Side-chain swaps in a nanobody against a YlmC/YmxH sporulation protein

Our target is a sporulation protein of the YlmC/YmxH family from Amphibacillus marinus.

The target sequence is: MLMITLSMLQAKEIVSIATGERMGNVIDLEIDVEKGLILEIIIANRSGLSGIFQKQGESIIPWSHIVTFGNDVILVK

The starting nanobody, numbered sequentially along the chain, is: QVQLVESGGGLVQPGGSLRLSCAASGSISDLVLIGWYRQAPGEQRESVASMIDYDILNYADSVKGRFTISRDNAKNTVALQMNSLKPEDTAVYYCHAIRKRNGDLSNYWGQGTQVTVSS

Modelled complex:
Amino acid sequence: MLMITLSMLQAKEIVSIATGERMGNVIDLEIDVEKGLILEIIIANRSGLSGIFQKQGESIIPWSHIVTFGNDVILVK
Amino acid sequence: QVQLVESGGGLVQPGGSLRLSCAASGSISDLVLIGWYRQAPGEQRESVASMIDYDILNYADSVKGRFTISRDNAKNTVALQMNSLKPEDTAVYYCHAIRKRNGDLSNYWGQGTQVTVSS
Repeated sequence: MLMITLSMLQAKEIVSIATGERMGNVIDLEIDVEKGLILEIIIANRSGLSGIFQKQGESIIPWSHIVTFGNDVILVK
Repeated sequence: QVQLVESGGGLVQPGGSLRLSCAASGSISDLVLIGWYRQAPGEQRESVASMIDYDILNYADSVKGRFTISRDNAKNTVALQMNSLKPEDTAVYYCHAIRKRNGDLSNYWGQGTQVTVSS
């Protein structure tokens, strides 16, 4: 169906469906090498979301929280 | 800049219908995400419905089958048709948009329109 490259993924901005606010772009991925699955996306924090991620200034979002892929945005729960 | 203005709110009995409209001062074709949020007193703002790239639709579970988001490019508006309204739908409804310009994305919010569902 839809294919996406890493470059295309990183070019999109993450948007919270809960708040409607822009969160930033993907800077890293966490991959399960045994299953070949992306587990989480890691984004540089536009605002302080320190209560929901392990590193200061970053957000960790499970791949399963992605609601949809748009041309310019990725909507997450 | 884009200005968003909501209209169509009001008082309605349970089971009734309302149609909200959101007028944009700029072309809605520049908007990569448009949608509706609502906030009841003492509650956090929550997503109701959204449209991405003109045709990808998302609805909150609590409104599926009752609410329909649509757009009218000729009138430069986005609408929310609300049917089978319930008291728990009482809230201020906000139009929301993300615009792409020169590779940059910007958020825009309307001022809100009150919807009250009560006997």

Every structure here is computed, and every change in binding reflects how a structure predictor scores that variant's interface, so nothing is measured.

We begin in the nanobody's CDR3 with serine 106 to proline, which is predicted to bind about as well as the start. Both residues only graze the target's Arg22, and although the binder's Asn107 now meets that arginine, no clear benefit follows. The start remains our parent sequence, the best design so far and the one we edit next.

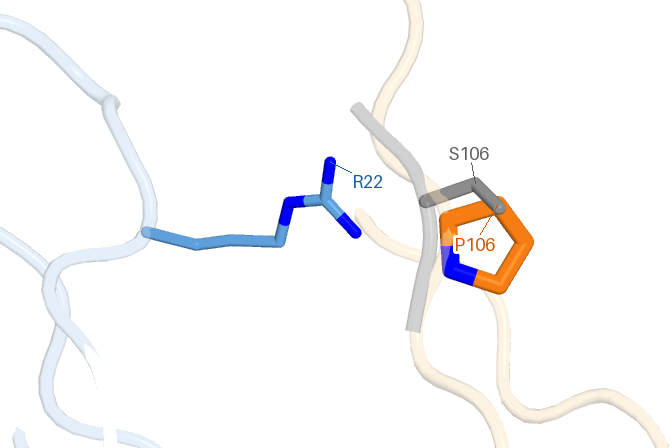
Serine 106 to proline beside target Arg22, with the old side chain gray, the new one orange and target residues blue. Each close-up shows one of several predicted models, with close polar atoms joined by dashes; the text counts only contacts that most of the models share.

Next comes isoleucine 98 to glutamine, also in CDR3, and it is expected to reduce affinity. Glutamine keeps the contact with target Val15 and adds a hydrogen bond to the backbone of Gly20. Perhaps that bond cannot repay the cost of stripping water from an amide beside a hydrophobic residue.

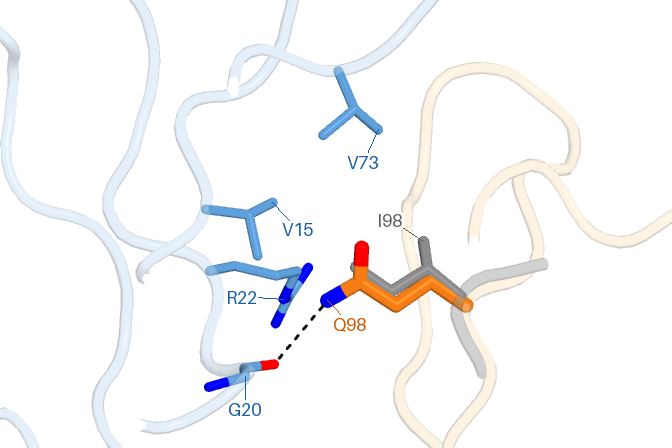
Isoleucine 98 to glutamine, with target Val15, Gly20, Arg22 and Val73.

In CDR2, isoleucine 52 to phenylalanine is predicted to bind worse. Isoleucine rests against the target's Val73 and Leu75, while the ring also reaches Thr68, Phe69 and Gly70. Notice that touching more of the target need not help. The ring may simply be too bulky to sit comfortably here.

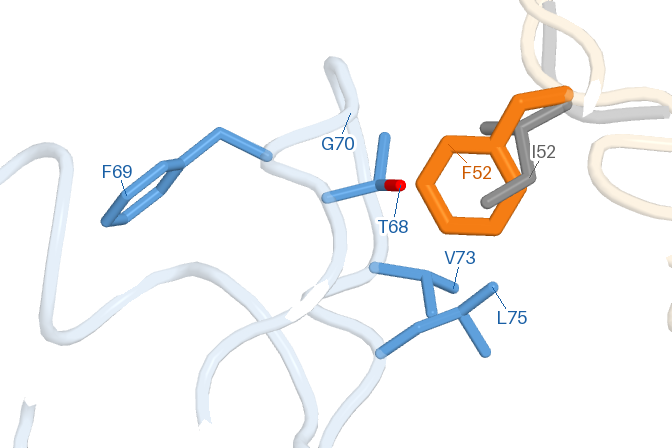
Isoleucine 52 to phenylalanine, with target Thr68, Phe69, Gly70, Val73 and Leu75.

Round four pairs isoleucine 52 to valine with leucine 105 to phenylalanine in CDR3, and the pair is expected to enhance affinity. Val52 keeps the target's Val73 and Leu75 and adds Thr68. Phe105 retains leucine's contact with target Glu13 and its backbone hydrogen bond to Arg22, and extends to Asp72 and Val73. We cannot divide the credit between the swaps, and both enter the parent sequence.

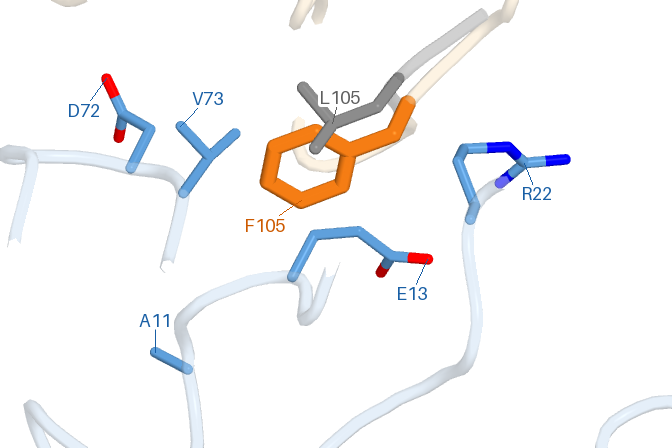
Leucine 105 to phenylalanine, with target Glu13, Arg22, Asp72 and Val73.

From there, phenylalanine 105 to arginine is inferior by the score. You might expect a positive charge to suit the target's Glu13 and Asp72, but arginine loses both contacts, along with Val73. Only the backbone bond to Arg22 survives, which suggests that the ring's fit matters more than an opposite charge.

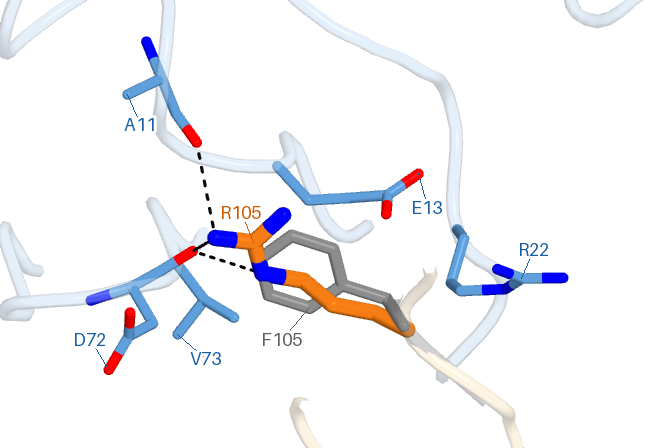
Phenylalanine 105 to arginine, with target Glu13, Arg22, Asp72 and Val73.

Changing isoleucine 98 to leucine leaves predicted binding about level. Moving the branch along the side chain trades a contact with target Val15 for one with Arg22. The exchange appears even, and the parent sequence keeps isoleucine.

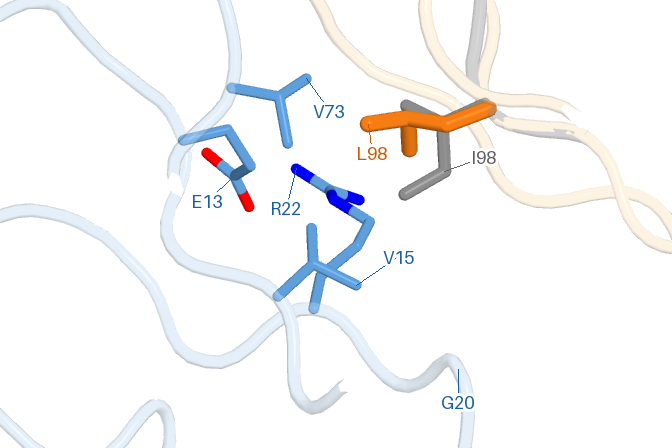
Isoleucine 98 to leucine, near target Val15, Gly20 and Arg22.

Now we take two CDR3 swaps together, lysine 100 to aspartate and asparagine 107 to aspartate, and the design is predicted to bind far worse. Lys100 forms a salt bridge with target Asp72, whereas Asp100 puts a like charge beside it. Asp107 exchanges hydrogen bonds to target Gly20 and Glu21 for a salt bridge with Arg22. The nanobody shifts, and its Tyr37 loses a bond to the target's Gly20 backbone. Repulsion is a plausible cause, though this round alone cannot separate the swaps.

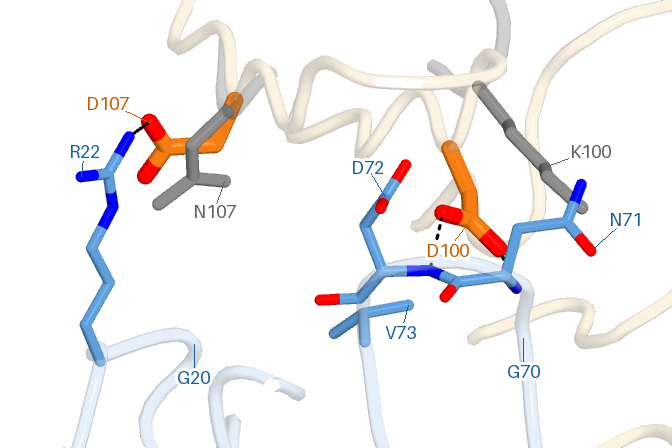
Lysine 100 to aspartate and asparagine 107 to aspartate near target Gly20, Arg22, Asn71 and Asp72, with the old binder laid onto the new pose.

With isoleucine 98 to valine, expected affinity is essentially unchanged. Like leucine, valine leaves the target's Val15 and touches Arg22. This position seems to accept several modest aliphatic side chains, and isoleucine stays.

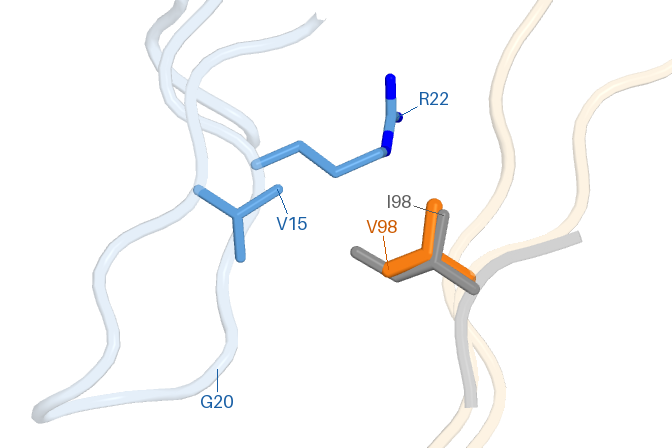
Isoleucine 98 to valine, with target Val15, Gly20 and Arg22.

Round nine combines leucine 33 to isoleucine in CDR1 with isoleucine 98 to tyrosine, and it is inferior by the score. Residue 33 moves from target Leu75 to Val15 and Val73, while Tyr98 keeps Val15 and adds Arg22 and Val73. The binder's Tyr37, Val52 and Asn58 each lose contact with a target partner. The new side chains may crowd the same patch, but either could be responsible.

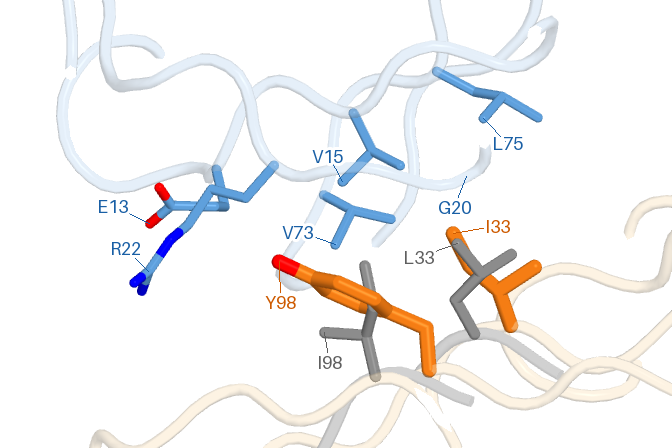
Leucine 33 to isoleucine and isoleucine 98 to tyrosine, near target Val15, Arg22, Val73 and Leu75.

Swapping phenylalanine 105 to histidine is expected to reduce affinity. Histidine preserves the backbone bond to target Arg22 and gains a hydrogen bond to the Asp72 backbone, yet gives up the packing against Glu13, Asp72 and Val73. A smaller, more polar ring apparently covers this surface less well.

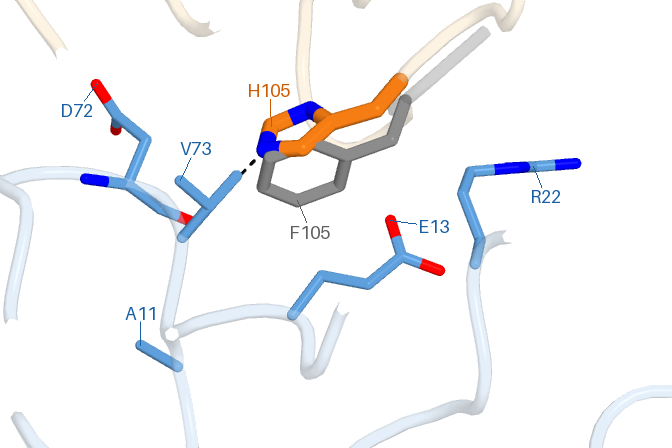
Phenylalanine 105 to histidine, with target Glu13, Arg22, Asp72 and Val73.

Back in CDR2, aspartate 53 to tyrosine is predicted to bind much worse. The aspartate looks like a liability, since it lies near the target's negative Asp72. But it also nestles against Gly70 and Asn71 in that loop and hydrogen bonds to the Asn71 backbone. Tyrosine merely leans on Asn71, so the lost fit probably outweighs any relief from repulsion.

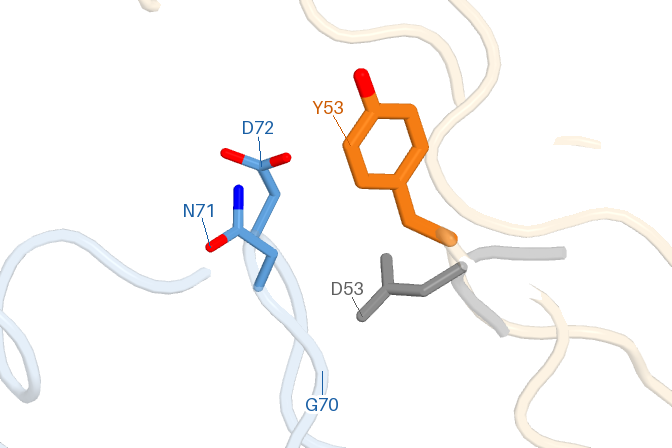
Aspartate 53 to tyrosine, with target Gly70, Asn71 and Asp72.

In CDR1, valine 32 to tyrosine together with leucine 33 to phenylalanine is far inferior by the score. Residue 32 keeps target Asp72 but loses Val73, and residue 33 stays on Leu75. The binder's Asn107 also loses its bond to the target's Gly20 backbone. Two adjacent rings may be too bulky, though these small contact changes do not fully explain so large a drop.

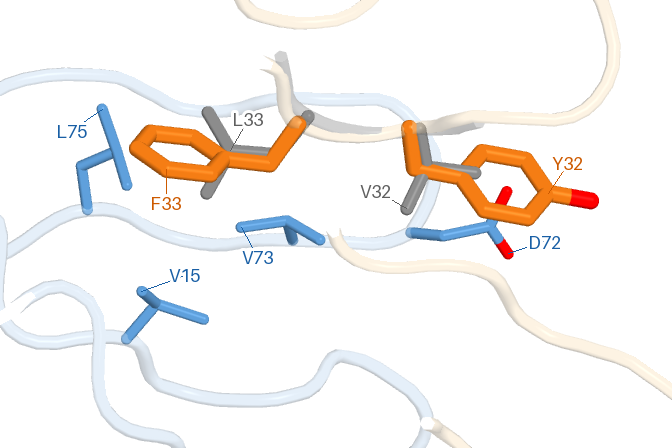
Valine 32 to tyrosine and leucine 33 to phenylalanine, with target Val15, Asp72, Val73 and Leu75.

Then we see asparagine 107 to aspartate on its own, and it is comparable by the score, so the parent sequence stands. A salt bridge with target Arg22 seems to offset the lost hydrogen bonds to Gly20 and Glu21. Think back to round seven: the damage there now points to the binder's Asp100, alone or in combination with this swap.

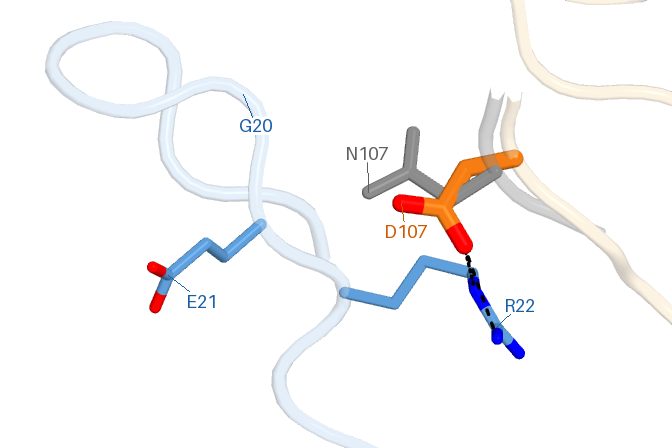
Asparagine 107 to aspartate, with target Gly20, Glu21 and Arg22.

Lysine 100 to serine, paired with phenylalanine 105 to tyrosine, is expected to reduce affinity. Serine hardly reaches target Asp72, so the salt bridge disappears. Tyr105 loses target Val73 but gains packing against Arg22 and a hydrogen bond to the Asp72 backbone. The missing charge and the added hydroxyl are both possible causes.

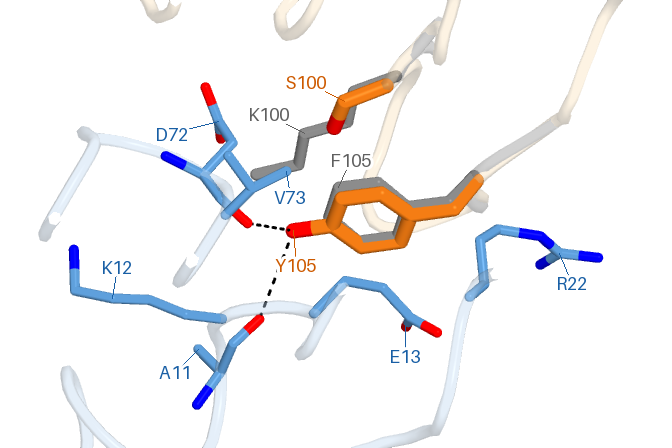
Lysine 100 to serine and phenylalanine 105 to tyrosine, near target Glu13, Arg22, Asp72 and Val73.

Round fifteen brings aspartate 53 to proline and asparagine 107 to arginine, and this design is predicted to bind far worse. The nanobody cannot be placed reliably, so we have no new contacts to read. Proline lacks the carboxylate that suits the target's Asn71 loop, and arginine could repel target Arg22, but both explanations are conjecture.

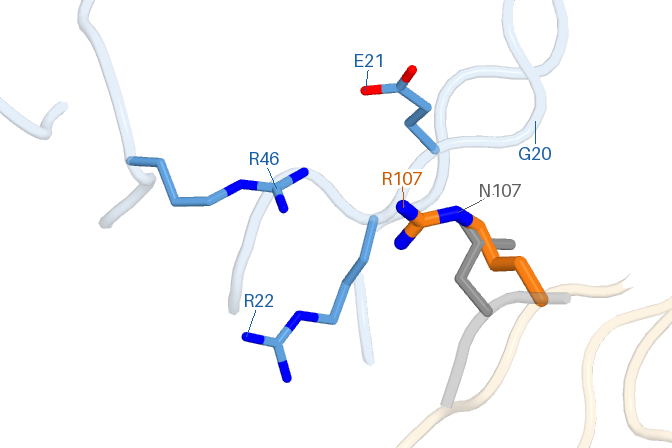
Asparagine 107 to arginine, with target Gly20, Glu21, Arg22 and Arg46.

The single swap of aspartate 53 to leucine is expected to reduce affinity sharply. Leucine is branched much like aspartate, but its side chain cannot hydrogen bond. It loses the target's Gly70 and Asn71 and only brushes Asp72. As with tyrosine, the likely lesson is that this loop needs a short polar partner.

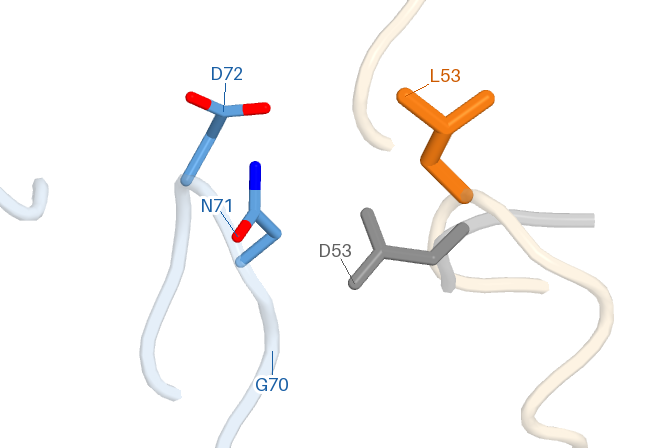
Aspartate 53 to leucine, with target Gly70, Asn71 and Asp72.

Further along CDR2, isoleucine 56 to tyrosine makes little difference to predicted binding. Either side chain lies against target Thr68. The binder's Leu33 and Val52 lose hydrophobic contacts, including those with target Leu75, without an evident penalty. We keep isoleucine.

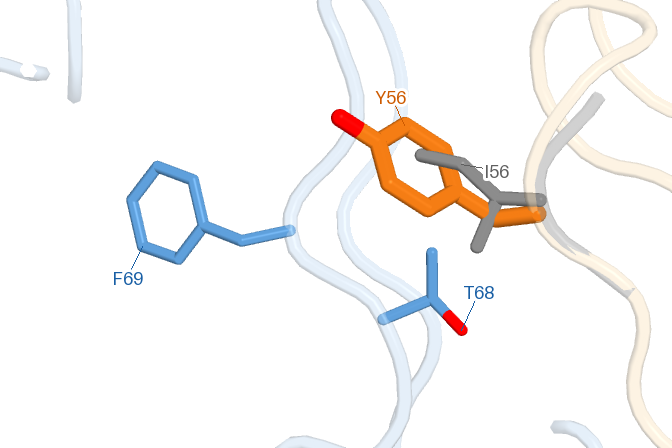
Isoleucine 56 to tyrosine, with target Thr68 and Phe69.

Nearby in CDR2, asparagine 58 to isoleucine is predicted to bind better. Asparagine touches target Ile17 and hydrogen bonds to Thr68. Isoleucine gives up that bond and settles against Ile17, Val67 and Thr68, a largely nonpolar patch that plausibly prefers a hydrocarbon neighbor. Although the binder's Val52 loses target Thr68 and Val73, Ile58 joins the parent sequence.

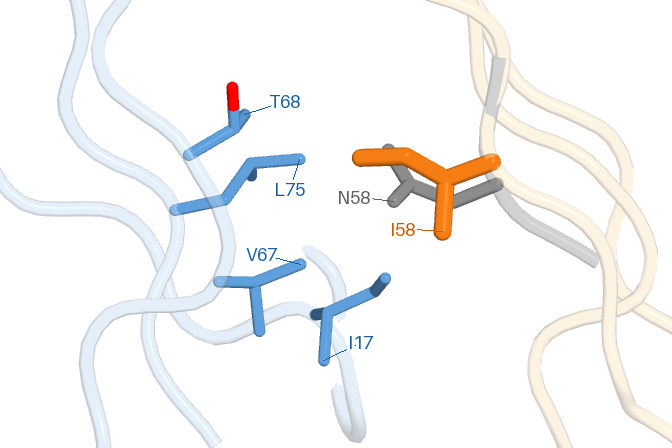
Asparagine 58 to isoleucine, with target Ile17, Val67, Thr68 and Leu75.

Returning to CDR3, asparagine 107 to tyrosine is superior by the score. In the current parent sequence, asparagine bonds to the target's Gly20 backbone and touches Arg22. Tyrosine instead hydrogen bonds to target Glu13 and spreads across Glu13, Val15, Gly20, Glu21 and Arg22. A broad ring with a polar tip seems well matched to this mixed surface, even as the binder's Leu33 and Ile98 give up some contact there. We carry it forward.

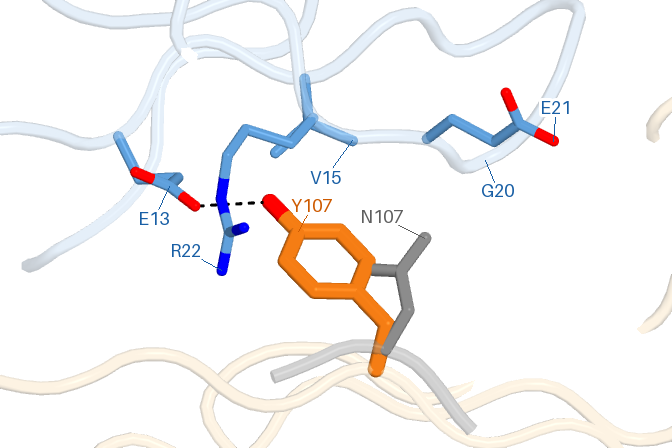
Asparagine 107 to tyrosine, with target Glu13, Val15, Gly20, Glu21 and Arg22.

That gives us the best design overall, carrying Val52, Ile58, Phe105 and Tyr107. It is predicted to bind far better than the start, and its interface is modelled with confidence.

Its sequence is: QVQLVESGGGLVQPGGSLRLSCAASGSISDLVLIGWYRQAPGEQRESVASMVDYDILIYADSVKGRFTISRDNAKNTVALQMNSLKPEDTAVYYCHAIRKRNGDFSYYWGQGTQVTVSS

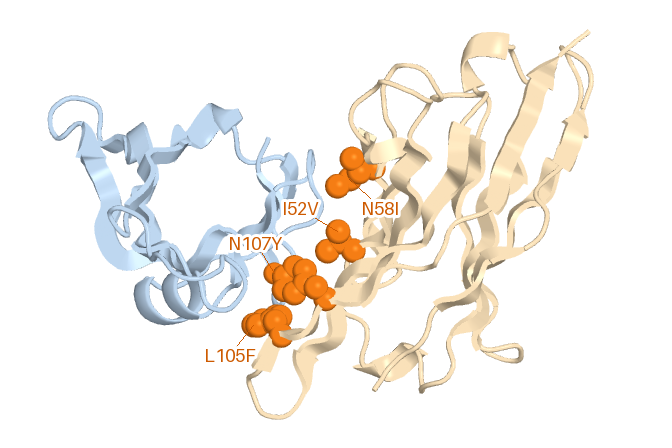
The whole final complex, with the target pale blue, the binder pale orange and side chains that differ from the start as orange spheres.

So what does this target want from a binder? The predictions favor two aromatic residues in CDR3: phenylalanine at 105, spanning target Glu13, Asp72 and Val73, and tyrosine at 107, covering Val15 and the loop from Gly20 to Arg22. In CDR2 they favor isoleucine at 58, against target Val67 and Thr68, and a compact aliphatic residue at 52, remembering that Val52 and Phe105 arrive together.

At the target's loop from Gly70 to Asp72, the predictions favor keeping the binder's Asp53 for its hydrogen bond and, less directly, Lys100 for its salt bridge. Binder position 98 accepts isoleucine, leucine or valine, and 56 tolerates a ring. The binder's Tyr37 and His96 bond to the target backbone around Gly20 in both the starting and final designs, though no swap tests them.

The predictions argue against replacing the binder's Asp53, placing a negative charge at 100, or using arginine or histidine at 105, glutamine at 98 or phenylalanine at 52. Rings at 32, 33 and 98 also fare poorly, though we see them only in paired swaps.